The starting design is a 70-residue, three-helix minibinder that sits against a GreA/GreB family elongation factor from Rhodococcus, mainly through helix 1, helix 3 and the loop before helix 3.

Starting design: NKKKEEKKLIKNAVKKAKKIIKKYFKYGIPPIKEKKIEKEIFQLFKFTGLPYRDIRRIISELFEEIKKQQ

Target: MAESDASKTNDRDIAGPGSAVTVMFDGDEKDVDTFVLVEHAMESSGRTCSTASPLGAALDGSRVRDVRTYSLPSGAESTVTILGITWP

Modelled complex:
């Protein structure tokens, strides 16, 4: 099997910094939101999520239909289902 | 490394938040109280890159955790 240069992470099907990721929290179809992943935190917001944060780390490298779990520093756990990934 | 620094910011914000919350339960807070305290604590997370939903959840859970300890 021939190996290709496509091993790089520029695939638009994979979430990464600059992508907008739509997720469903904890299997709750009413708890859906969209975050733009950012590599460096500038300021916390309702729209962006740093890849260093628990949520951002869970989204980084994900694909649609992935189910990822992350923990907050408080000890709480949340599960996200990736519903969509959009690159500009 | 940027991710390491940002994780450190989150840990530091949690540590500072716990100190403020513990003071609240130990000594009481002057009459300009709940809303101002929540706003002060929220500001500790301003540059952590956390989404607002996670900041609010962290704060709420820290309050509950420390409330149980009295």

Every structure and binding effect here is computed rather than measured.

The binder's loop, K46 to P51, hydrogen-bonds to target S44 and S50, largely through its backbone. On helix 3, R53 forms a salt bridge with target D31, while D54, R57, I58 and E61 line the target's Y70 to S78 stretch. Helix 1 rests near target H40 and A52. Each design mutates the incumbent, the best binder so far.

## Design 1

What do F47R and P51V do together?

Prediction: Binding is essentially unchanged, and the incumbent stays. In the binder's loop, R47 trades phenylalanine's packing against target M42 and E43 for a salt bridge with E43. Binder V51 keeps proline's contacts with target F35 and C49 and adds L55. Losses on helix 1, including K3's salt bridge to target D60, may offset the gains.

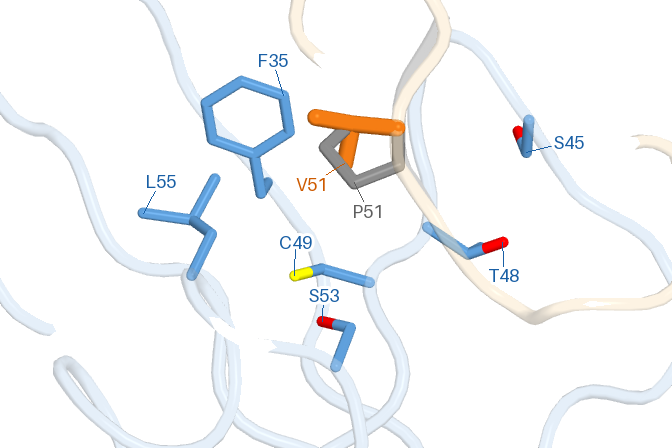
P51V is shown near target F35, C49 and L55, with the old side chain gray, the new one orange and target residues blue. Throughout, dashed lines are the polar contacts of just the one model drawn; the discussion ignores those that don't recur across predictions.

## Design 2

How does L44F fare?

Prediction: It is expected to be harmless, but is not kept. Neither leucine nor the larger phenylalanine makes lasting contact with the target from this helix 2 position.

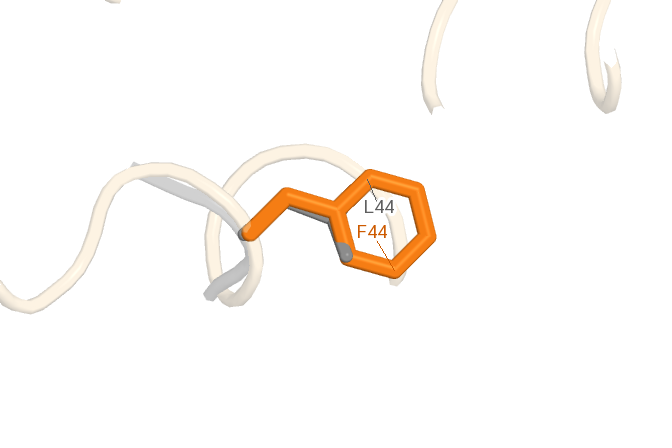
L44F is shown, with no target residue close enough to draw.

## Design 3

What follows from I10V?

Prediction: Computed affinity is lower. On helix 1, I10 only grazes target A52, S53, P54 and P73, and the valine variant cannot be placed reliably. Such light contacts do not explain the loss.

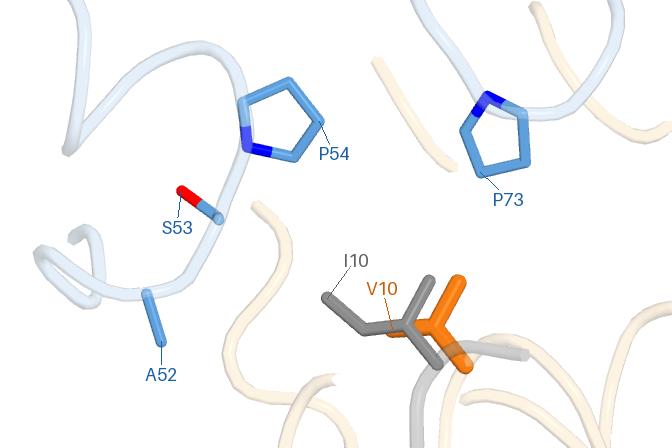
I10V is shown beside target A52, S53, P54 and P73.

## Design 4

How do K3Q and R53H affect binding?

Prediction: The pair is computed to be strongly unfavorable, leaving no dependable pose. In the incumbent, K3 on helix 1 pairs with target D60, and R53 on helix 3 pairs with target D31 while lying against F25. Removing positive charges that face acidic residues is a plausible cause, though neither mutation is isolated.

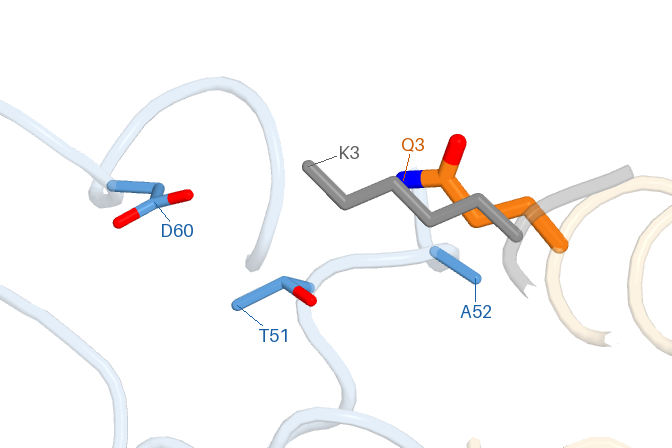
K3Q is shown with target T51, A52 and D60.

## Design 5

What happens with E6K and R57V?

Prediction: Modelled binding is greatly reduced, and the binder's placement becomes uncertain. On helix 1, E6 ordinarily hydrogen-bonds to target A41 and S50; on helix 3, R57 does so to target E77 and S78. Lysine reverses a charge and valine lacks arginine's reach and polar tip, so either could contribute.

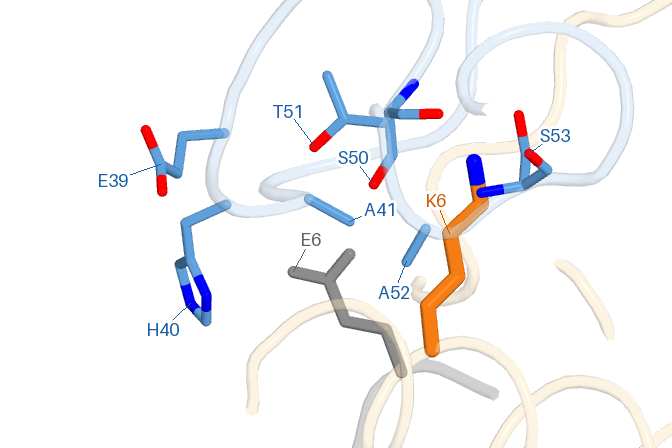
E6K is laid onto the earlier pose near target H40, A41, S50 and A52.

## Design 6

How does L50M compare with the incumbent?

Prediction: It is superior by the score and becomes the incumbent. This loop residue keeps its backbone hydrogen bond to target S44 while its packing moves from target S53 to P54, and binder P51 now meets target L55. Flexible, unbranched methionine may settle more easily against this nonpolar patch.

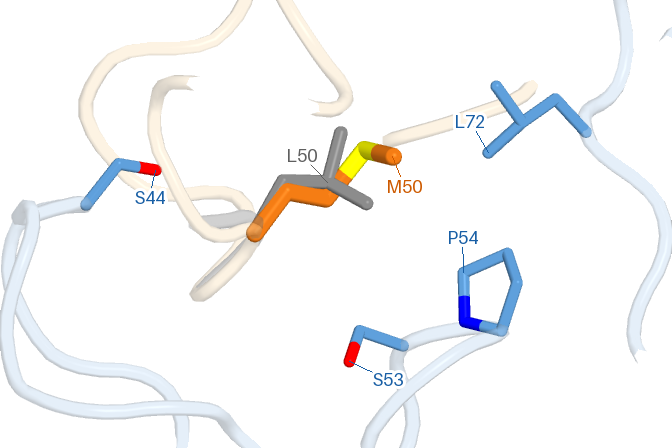
L50M is shown among target S44, S53, P54 and L72.

## Design 7

What is the effect of R53P with R57K?

Prediction: Expected affinity is far lower, and no trustworthy pose emerges. Proline cannot reproduce binder R53's salt bridge with target D31 and may distort helix 3. Lysine preserves binder R57's charge, but perhaps not its hydrogen bonds to target E77 and S78. The two effects cannot be separated.

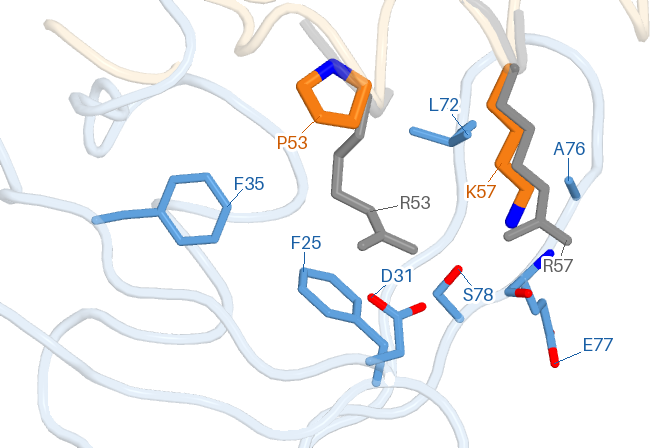
R53P and R57K are laid onto the earlier pose near target F25, D31, L72, E77 and S78.

## Design 8

Where do E6V and E61D leave the binder?

Prediction: They are computed to be favorable, and both carry forward. On helix 1, V6 gives up glutamate's hydrogen bonds and touches only target A52, while binder I10 gains packing against target P54 and P73. On helix 3, the shorter D61 retains the hydrogen bond to target S74. Smaller side chains may let the helices seat more closely, but neither mutation can be credited alone.

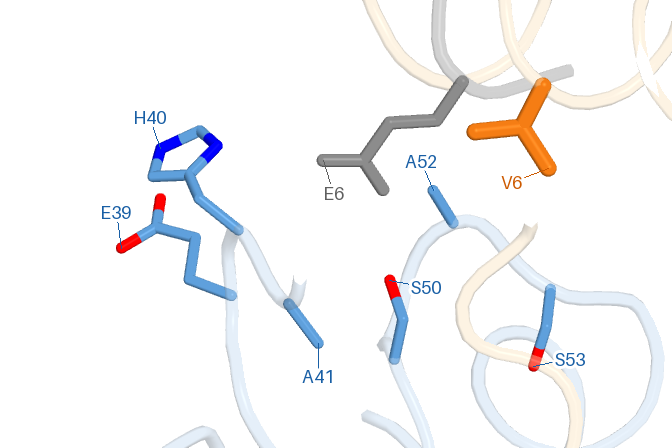
E6V is shown near target H40, A41, S50 and A52.

## Design 9

What does F47R do on its own?

Prediction: Modelled binding is about the same, so F47 stays. The binder's loop phenylalanine lies against target M42 and E43, whereas arginine merely brushes them, without the salt bridge of design 1. The aromatic packing appears dispensable.

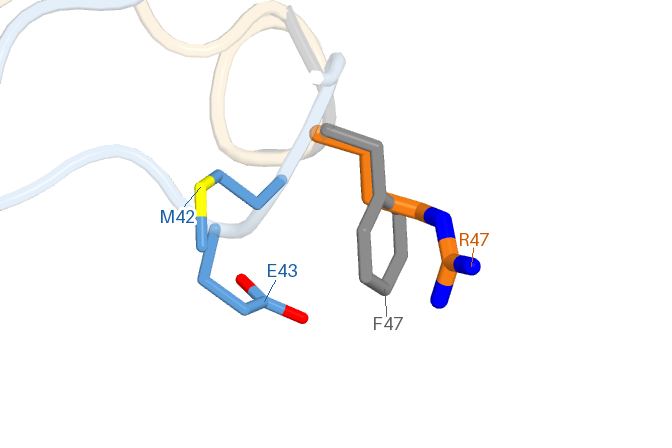
F47R is shown beside target M42 and E43.

## Design 10

How does the binder respond to R53D?

Prediction: The mutation is expected to be very harmful, and the pose is no longer reliable. Binder R53 rests against target F25 and F35 while pairing with D31. Aspartate is probably too short to cover those rings, and its charge would repel target D31. This single mutation isolates the importance of position 53.

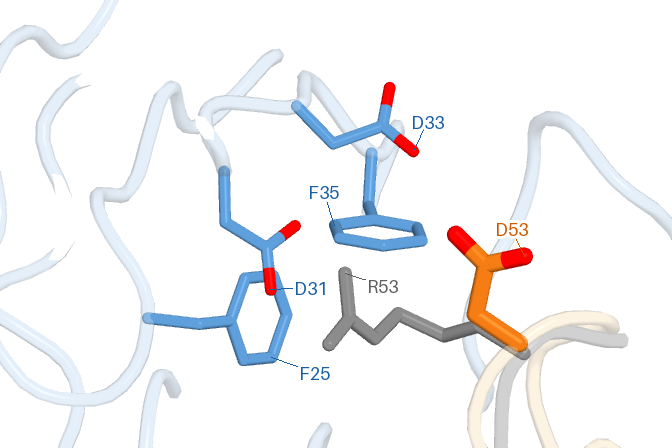
R53D is laid onto the earlier pose near target F25, D31, D33 and F35.

## Design 11

What comes of K2N?

Prediction: It is computed to be neutral and is not adopted. At the tip of helix 1, K2 scarcely reaches target H40 and A52. Asparagine adds a hydrogen bond to the backbone of target E39, which may be worth little at an edge where water competes.

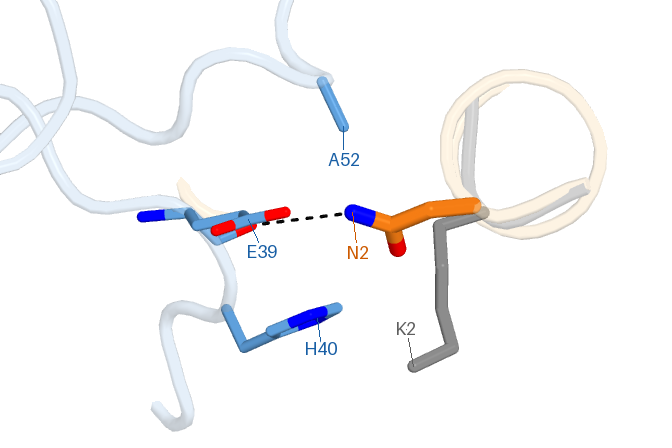
K2N is shown with target E39, H40 and A52.

## Design 12

How do M50Q and R53D fare together?

Prediction: The design is far inferior by the score and has no well-defined placement. Glutamine puts a polar group where binder M50 meets target P54, and aspartate removes the positive partner of target D31. R53D alone already causes a large predicted loss, so the effect of M50Q is unknown.

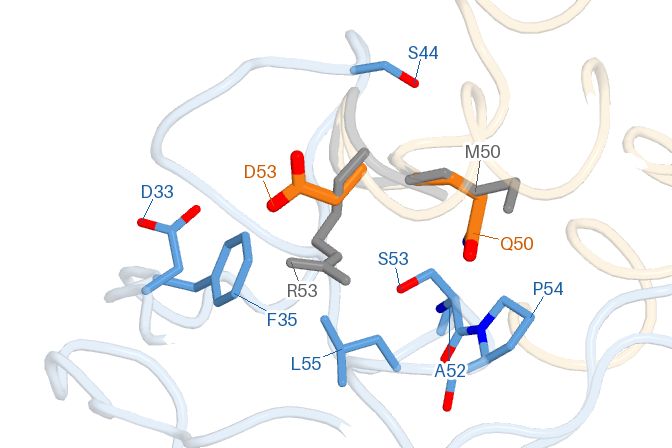
M50Q and R53D are laid onto the earlier pose near target D33, F35, S44 and P54.

## Design 13

What is the result of I58T?

Prediction: Computed affinity is higher, making this the incumbent. On helix 3, threonine keeps isoleucine's contacts with target P73 and S74 but releases L72. Binder R57 gains a salt bridge with target D26, binder V6 reaches target M42, and binder M50 shifts from target P54 to P73. The smaller, more polar side chain may help indirectly, by letting the interface resettle.

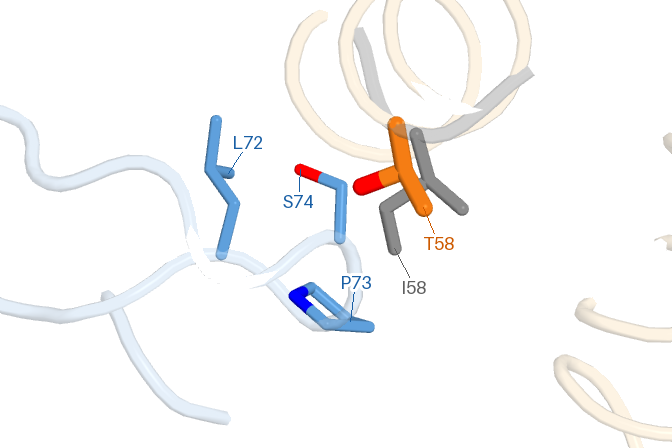
I58T is shown against target L72, P73 and S74.

## Design 14

What happens when R57S accompanies T58I?

Prediction: Modelled binding is reduced. On helix 3, serine loses arginine's salt bridge with target D26 and only skims the surface. Binder I58 regains target L72, but binder M50 loses target P73. Since T58I undoes a favorable mutation, the decline cannot be assigned to the salt bridge alone.

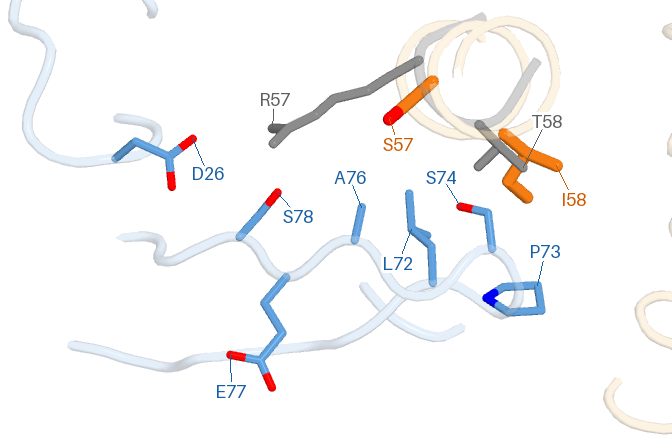
R57S and T58I are shown with target D26, L72, P73 and S74.

## Design 15

What do F45M and K46R do as a pair?

Prediction: They are computed to be strongly unfavorable. Where helix 2 joins the loop, binder F45 and K46 hydrogen-bond to target S44 through their backbones. Those bonds vanish: binder M45 instead meets target G46, and binder R46 only brushes target A41, M42 and E43. Helix 1 contacts also change, suggesting a shifted pose, though either mutation could be responsible.

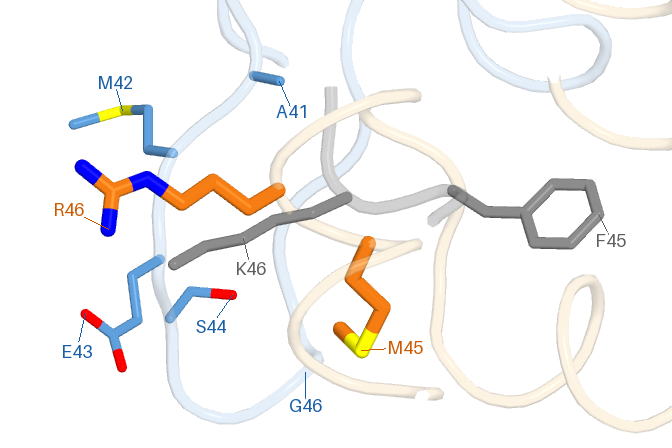
F45M and K46R are shown near target E43, S44 and G46, with the old binder laid onto the new pose.

## Design 16

How does K22R affect binding?

Prediction: Expected affinity is about level, and the incumbent stands. Both side chains are positive, and neither steadily engages the target from this part of helix 1. Binder V6 loses contact with target M42 at no evident cost.

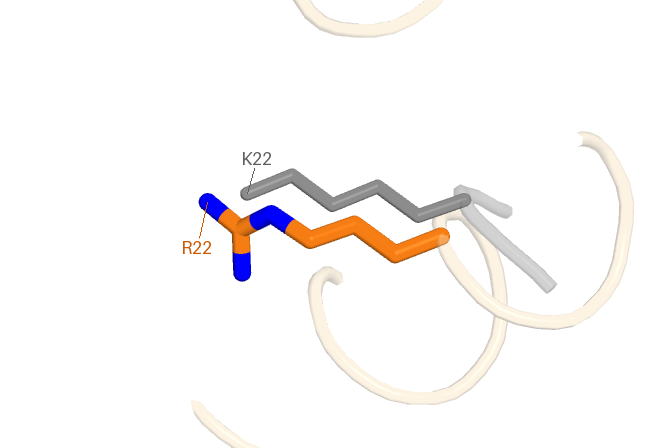
K22R is shown, with no target residue near enough to draw.

## What the predictions favor

The overall best is design 13, carrying E6V, L50M, I58T and E61D. Its predicted binding is greatly improved over the start, and its interface is modelled with confidence.

Final design: NKKKEVKKLIKNAVKKAKKIIKKYFKYGIPPIKEKKIEKEIFQLFKFTGMPYRDIRRTISDLFEEIKKQQ

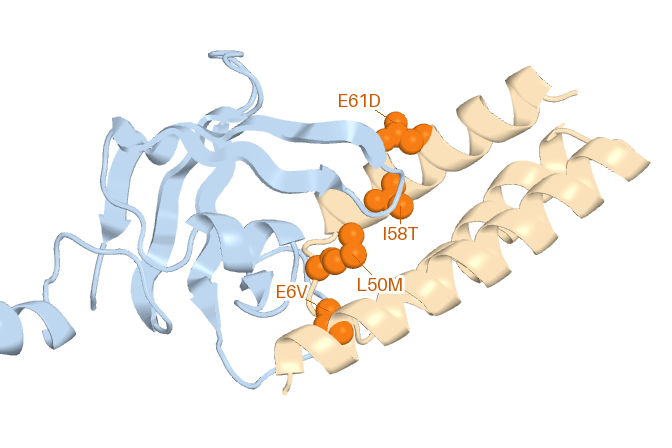
The final complex shows the target in pale blue and the binder in pale orange, with side chains that differ from the start as orange spheres.

The predictions favor a binder loop whose backbone hydrogen-bonds around target S44, with flexible, nonpolar methionine at position 50 and a compact nonpolar residue at 51 against target F35 and C49. On helix 3, they most clearly favor arginine at 53, spanning target F25, F35 and D31. Arginine at 57, facing target D26, also looks useful, although it is never mutated alone. Small, polar threonine at 58 suits target P73 and S74. Valine at 6 and aspartate at 61 are supported as a pair, and isoleucine is preferred to valine at 10.

The mutations tried at binder positions 2, 22, 44 and 47 offer little. The predictions argue against an acidic residue at 53, and suggest caution with any change that removes either of these arginines or disturbs the backbone hold of positions 45 and 46 on target S44.